# Side-chain replacements in a minibinder against RuvA

The target was Holliday junction branch migration complex subunit RuvA from Bacteroides thetaiotaomicron.

Target sequence: MIEYVRGELAELSPATAVIDCNGVGYAANISLNTYSAIQGKKNCKLYIYEAIREDAYVLYGFADKQEREIFLLLISVSGIGGNTARMILSALSPAELVNVISTENANLLKTVKGIGLKTAQRVIVDLKDKIKTMGATVAGGSASAGMLLQSASVEVQEEAVAALTMLGFAAAPSQKVVLAILKEEPDAPVEKVIKLALKRL

Starting binder sequence: GFLMAIFEKILYLQRNGRGIDPRIMQGIHRGFTSLLREEAHTPAMARENRRMREILAVAHRAFMQRVMEEAEEAEEHAHHHQ

Predicted starting complex, target first:
């Protein structure tokens, strides 16, 4: 079984990544969380789940083992297939999903395409105890993932300015505020930079 | 005021925005919802800010779902060109 693929990121879209491993291109279906984690990289490593059926052979790719483990828990629920699980992990980060399940927020799960109330309730019932077992691992992994999401400050600067201009703020004042924030907190993640900028603008 | 104006803009982008980089939208969503939690200084503000966060969360999930659907449709269209 394929545990992971490592190589050049040859093609990337919000739904698919192609990893070139010494001349062999592996196309994997990905979540938006994985897309965000690998976007802009020249080379990367994706952990793999092989969905093998009589009429299909599909690869799912993950930026880390934690996301893959949560994906496997999701597909263990009756009515949740690989595409639906990918949609859930595109709408909710691993940490957000743990919170939604823990608080029994079936209405939020219902907003994901392909999930009705009955299926959302089944996900919560089936996974609530399994997520508790994973709680310490997710918390540890989330802390590490949070630190890794603090990429180069230039990338954070560009993303924050793009976000602020999308909200209607002028580019020059936005850049000035973002640079000031990053001078004060060089390791701040993009969402914190945006938050602090909105307070100052 | 200011928070309501930003809320309305984000909600509009989440509901109607096309071609928005999902990484940028995620940063906007997480940043603004964090601000709403921080600016909840009275029980009344806390209730209103929680309501705004709940509305934005629903719209954000719908936005992310549309991004995935558009990517899947593009793949199917490319396949049919063969």
């Amino acid at each position: 079984m394929i545990e992971y693929v490592r190589g050049e990121l040859a093609e990337l879209s919000p739904a698919t990544a192609v990893i070139d491993c010494n001349g062999v291109g592996y196309a994997a279906n990905i979540s938006l969380n994985t897309y965000s984690a690998i976007q802009g990289k020249k080379n990367c490593k994706l952990y793999i789940y092989e969905a093998i059926r009589e009429d299909a052979y599909v690869l799912y790719g993950f930026a880390d083992k934690q996301e893959r483990e949560i994906f496997l828990l999701l597909i263990s629920v009756s009515g949740i297939g690989g595409n639906t699980a990918r949609m859930i992990l595109s709408a909710l980060s691993p940490a957000e999903l743990v919170n939604v399940i823990s608080t029994e927020n079936a209405n939020l799960l219902k907003t994901v395409k392909g999930i009705g109330l009955k299926t959302a309730q089944r996900v919560i019932v089936d996974l609530k105890d399994k997520i508790k077992t994973m709680g310490a691992t997710v918390a540890g992994g989330s802390a590490s993932a949070g630190m890794l999401l603090q990429s180069a400050s230039v990338e954070v600067q560009e993303e924050a300015v793009a976000a602020l201009t999308m909200l209607g703020f002028a580019a020059a004042p936005s850049q000035k505020v973002v640079l000031a924030i990053l001078k004060e907190e060089p390791d701040a993640p993009v969402e914190k930079v945006i938050k602090l900028a909105l307070k100052r603008l | 005021g200011f928070l309501m104006a930003i809320f309305e803009k984000i909600l509009y982008l989440q509901r109607n925005g096309r071609g928005i980089d999902p990484r940028i939208m995620q940063g906007i969503h997480r940043g603004f919802t964090s601000l709403l939690r921080e600016e909840a200084h009275t029980p009344a503000m806390a209730r209103e800010n929680r309501r705004m966060r709940e509305i934005l969360a629903v719209a954000h999930r719908a936005f992310m779902q549309r991004v995935m659907e558009e990517a899947e449709e593009a793949e199917e269209h490319a396949h049919h060109h063969q």

All structures and binding outcomes here were predicted by computation, and none was checked by experiment.

1. The first design made the replacement E69R in the binder's third helix, where the glutamate had rested against target K113. A quick pass predicted better binding, and this became the parent sequence. R69 had no stable partner, while binder R23 gained contact with target S36 and binder F32 lost target L198. These contacts did not clearly explain the gain.

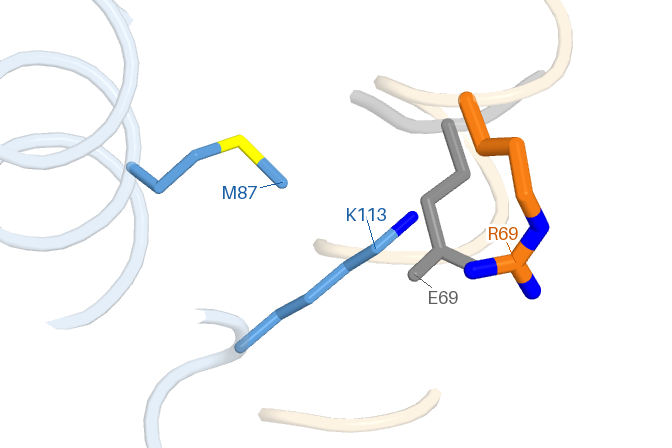
E69R near target M87 and K113, with the old side chain gray, the new one orange and target residues blue. These views use one predicted model apiece and draw its polar contacts as dashes; some don't hold up in repeat predictions, and the text doesn't count them.

2. Q26M changed a second-helix glutamine that had only grazed target N33. It scarcely moved predicted binding and was not kept. Methionine merely brushed target N33 and S90, probably burying too little surface to matter.

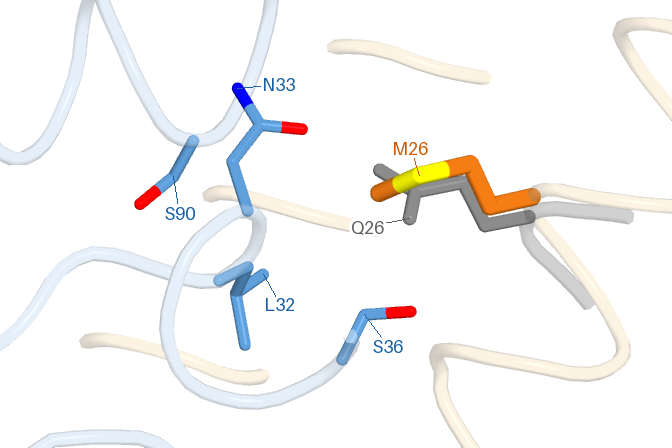
Q26M beside target L32, N33, S36 and S90.

3. I24Y+I28V altered two second-helix isoleucines. Both had touched target A163 and M166, with binder I24 also reaching target E159 and A162, and binder I28 reaching target L167. The effect on predicted binding was severely detrimental, so the parent sequence stayed. The variant could not be placed reliably. Tyrosine may have crowded the patch or valine left a gap, but neither was tested alone.

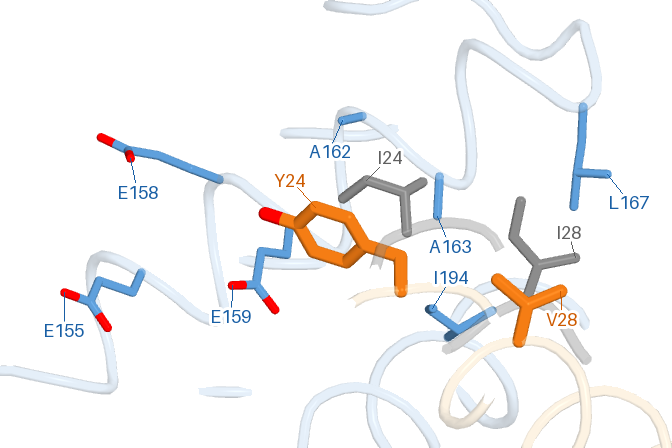
I24Y+I28V overlaid on the parent pose, near target E159, A162, A163 and L167.

4. I28W+E38K replaced the isoleucine lying on target A163, M166 and L167, along with a second-helix glutamate salt-bridged to target K195 and K199. The pair appeared to impair predicted binding greatly and was dropped. No dependable bound arrangement emerged. Tryptophan's bulk, repulsion between lysines, or both could have been responsible.

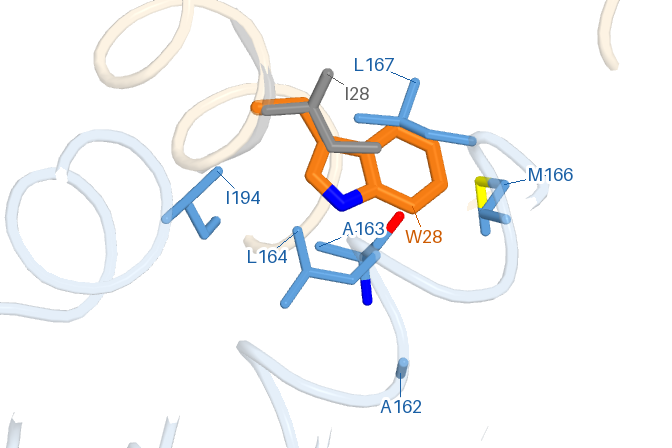
I28W overlaid on the parent pose, near target A163, M166, L167 and I194.

5. K9R exchanged a first-helix lysine that had leaned on target L167. It seemed binding-neutral in the prediction and was not retained. Arginine kept that contact and added a hydrogen bond to the backbone of target M166, which perhaps only replaced a bond to water.

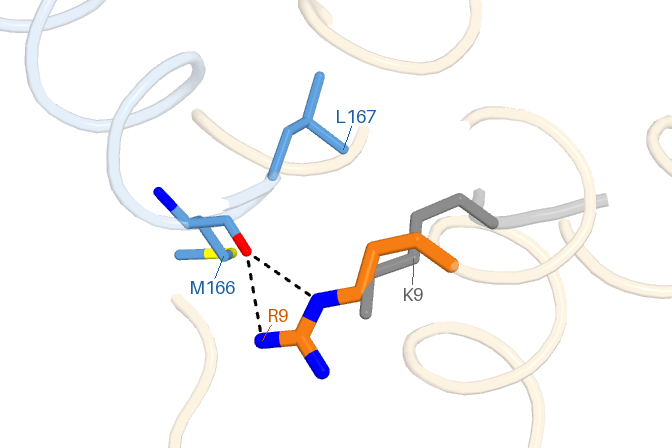
K9R beside target M166 and L167.

6. R23N removed a second-helix arginine that had touched target S36, hydrogen-bonded to target Q39 and formed a salt bridge with target E159. This design was worth a look because it sharply weakened predicted binding; the parent sequence stood. The binder's placement became uncertain, plausibly because short, neutral asparagine could neither span those partners nor pair with the acid.

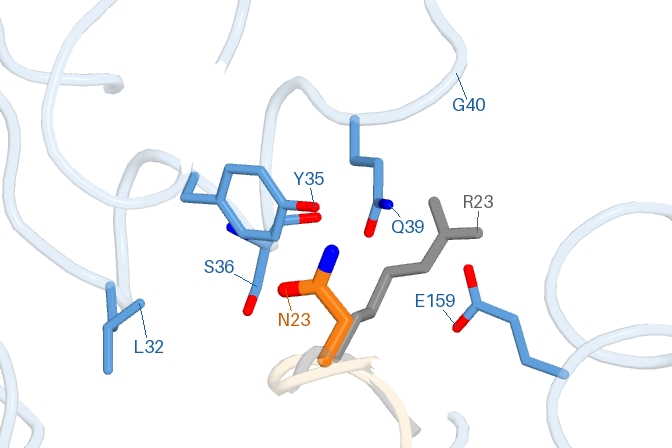
R23N overlaid on the parent pose, near target Y35, S36, Q39 and E159.

7. E75Q neutralized a third-helix glutamate that had sat against target T16. Its effect on computed binding was neutral, and E75 stayed. Glutamine only skimmed target T16 and N29, suggesting that charge mattered little here.

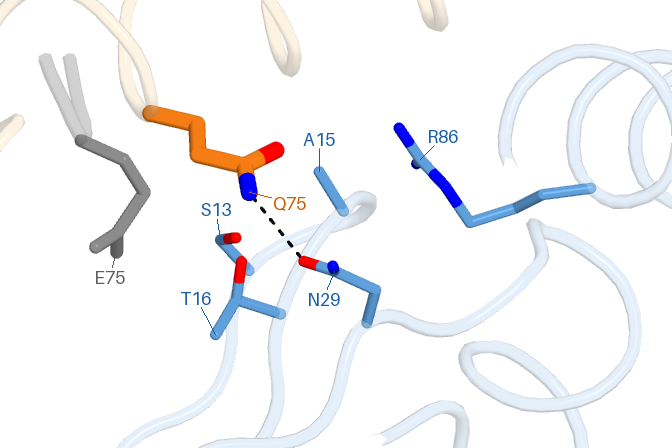
E75Q near target S13, T16 and N29.

8. R23H put histidine in place of the arginine that had engaged target S36, Q39 and E159. It appeared to impair modelled binding severely and was discarded. No trustworthy placement was found. Like asparagine, histidine is shorter than arginine and largely uncharged, so both results pointed to a need for reach, positive charge or both.

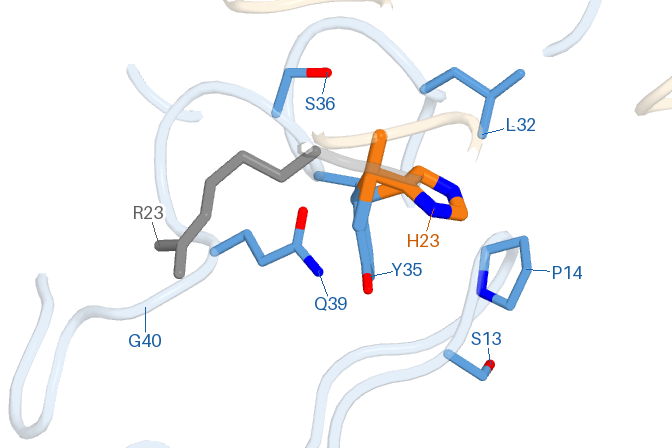
R23H with target L32, Y35, S36 and Q39.

9. R30L replaced a second-helix arginine that had lain against target E191. A quick pass predicted about the same binding, leaving the parent sequence in place. Leucine still met E191, although the binder shifted and its M68 lost target L32. A positive charge at position 30 was apparently dispensable in this background.

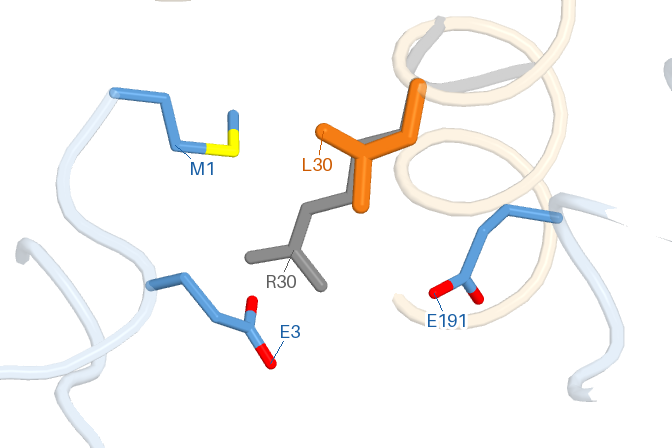
R30L near target M1, E3 and E191, with the parent binder overlaid on the new pose.

10. K9F put an aromatic ring where lysine had touched target L167. It impaired predicted binding and was not carried forward. Phenylalanine still reached L167, but binder F2 lost target L198. Since arginine had been tolerated, the position may prefer a flexible, charged chain to a rigid ring.

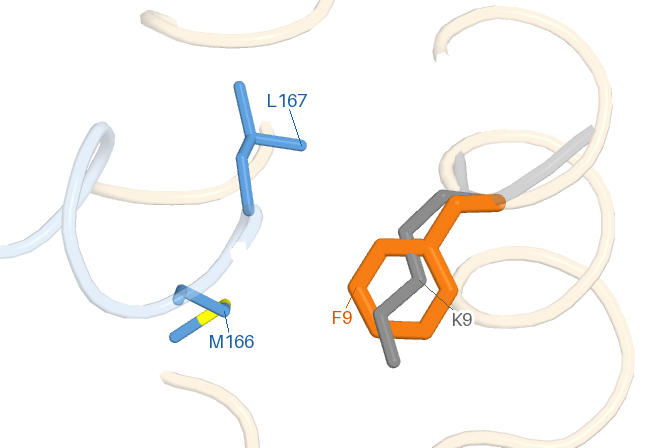
K9F near target M166 and L167, with the parent binder overlaid on the new pose.

11. E72M replaced a third-helix glutamate that had formed a salt bridge with target R86. The effect on predicted binding was favorable, and E69R+E72M became the parent sequence. Methionine lay against target N83 and R86, binder R61 picked up target L108, and binder Q65 met target M87 and A91. Exposed salt bridges often contribute little, so closer packing along the helix may have outweighed the lost charge pair.

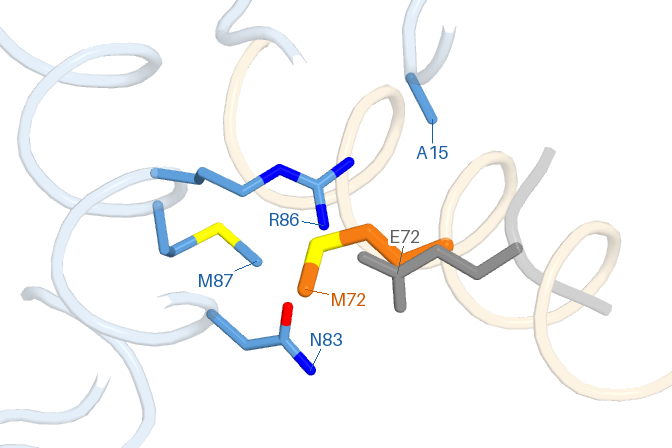
E72M among target A15, N83, R86 and M87.

12. G31H added a side chain to the second helix, where glycine had hardly reached target E191 and K195. It appeared to weaken predicted binding greatly, so glycine stayed. Histidine contacted target V190, E191 and I194, but binder F2 lost target F169, and binder R23 lost its packing against target E159 and a hydrogen bond to the backbone of target S36. The ring probably acted as a wedge, making local contacts at the expense of distant ones.

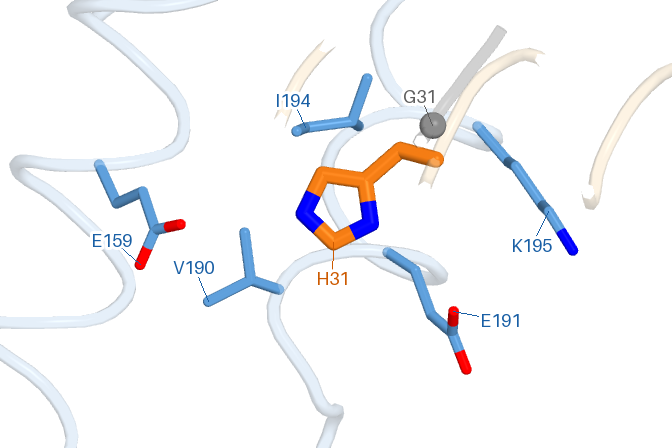
G31H near target V190, E191, I194 and K195.

13. E38D shortened the acid that had bridged target K195 and K199. It seemed binding-neutral in the model and was not adopted. Aspartate paired with K195 alone, and that lysine gained a hydrogen bond from binder S34 while losing contact with binder L35. The gains and losses may have cancelled.

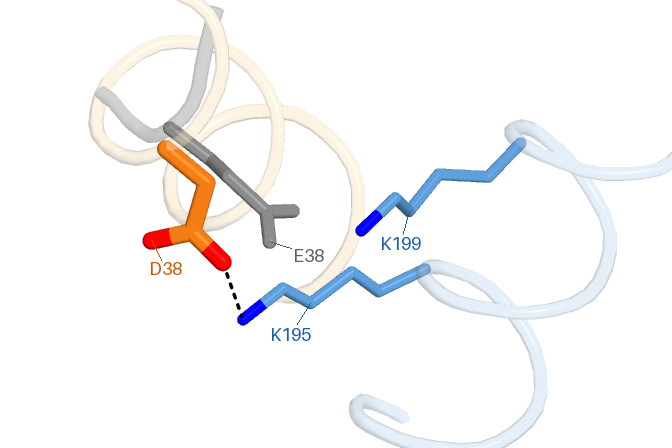
E38D beside target K195 and K199.

14. Q26M+R61V changed a glutamine that had grazed target S36 and a third-helix arginine that had rested on target A91, L92 and L108. The pair was worth a look because it improved predicted binding, and both replacements joined the parent sequence. M26 nestled against target L32, N33, S36 and L149, while V61 met target A91 and T111. Binder R23 and R30 gained hydrogen bonds to target S151 and N33, respectively, and binder A57 reached target L108, although binder Q65, M68 and A71 gave up some packing. Nonpolar side chains may have fitted these partly hydrophobic surfaces better. Q26M alone had been neutral in an earlier parent sequence and R61V was never tried alone, so the credit could not be divided.

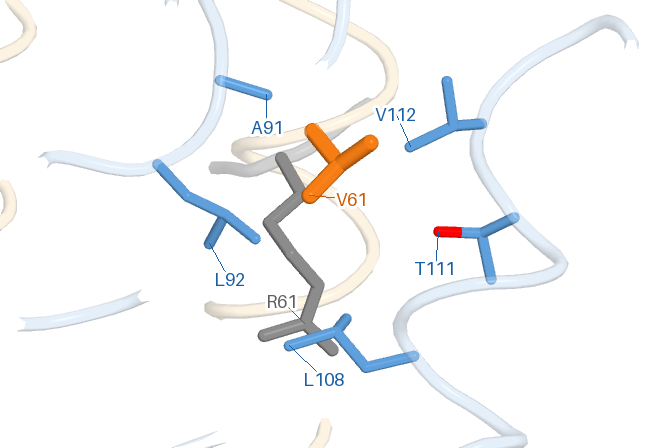
R61V among target A91, L92, L108, T111 and V112.

15. V58I enlarged a third-helix valine that had touched target T111. The effect on predicted binding was neutral, and valine was retained. Isoleucine met the same threonine, its extra carbon apparently finding nothing more to fill.

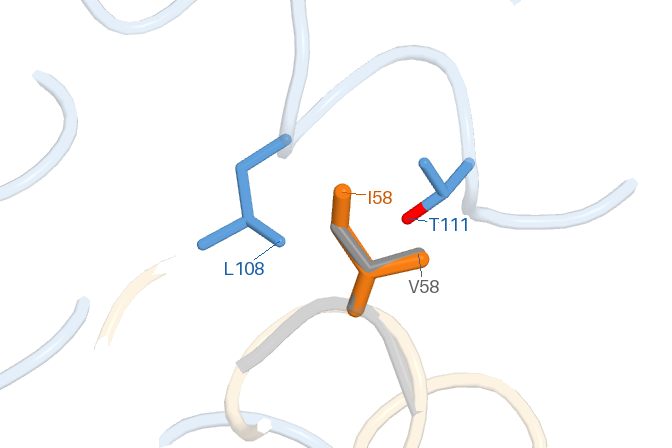
V58I beside target L108 and T111.

The best overall was design 14, which carried Q26M+R61V+E69R+E72M. It had a confidently modelled interface and was predicted to bind far better than the starting binder.

Final binder sequence: GFLMAIFEKILYLQRNGRGIDPRIMMGIHRGFTSLLREEAHTPAMARENRRMREILAVAHVAFMQRVMREAMEAEEHAHHHQ

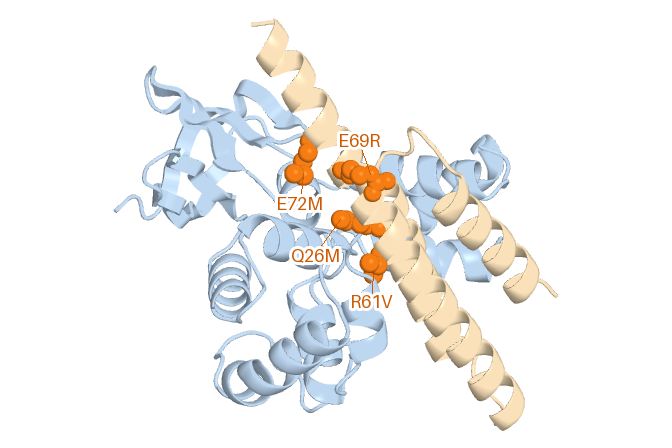
The whole final complex, with the target pale blue, the binder pale orange and side chains that differ from the start as orange spheres.

The predictions favored a binder that covered the target's hydrophobic surfaces without crowding them. Binder I24 and I28 lay on the patch around target A163 and M166, while binder F2, I6, I10, L13 and L35 extended that cover across target L167, F169 and L198. Binder M26, V61, M64 and M68 covered another surface around target L32, M87 and A91. Arginine at binder position 69 and methionine at 72 were preferred to glutamate, although neither held a steady contact in the final model.

Among polar contacts, the predictions favored a long, positive arginine at binder position 23 facing target E155 and E159, and accepted either acid at binder position 38 near target K195. They argued against shorter, neutral residues at binder position 23, an aromatic ring at 9 and bulk in place of glycine at 31. Less certainly, because the replacements came in pairs, they also disfavored resizing the isoleucines at 24 and 28 or reversing the charge at 38.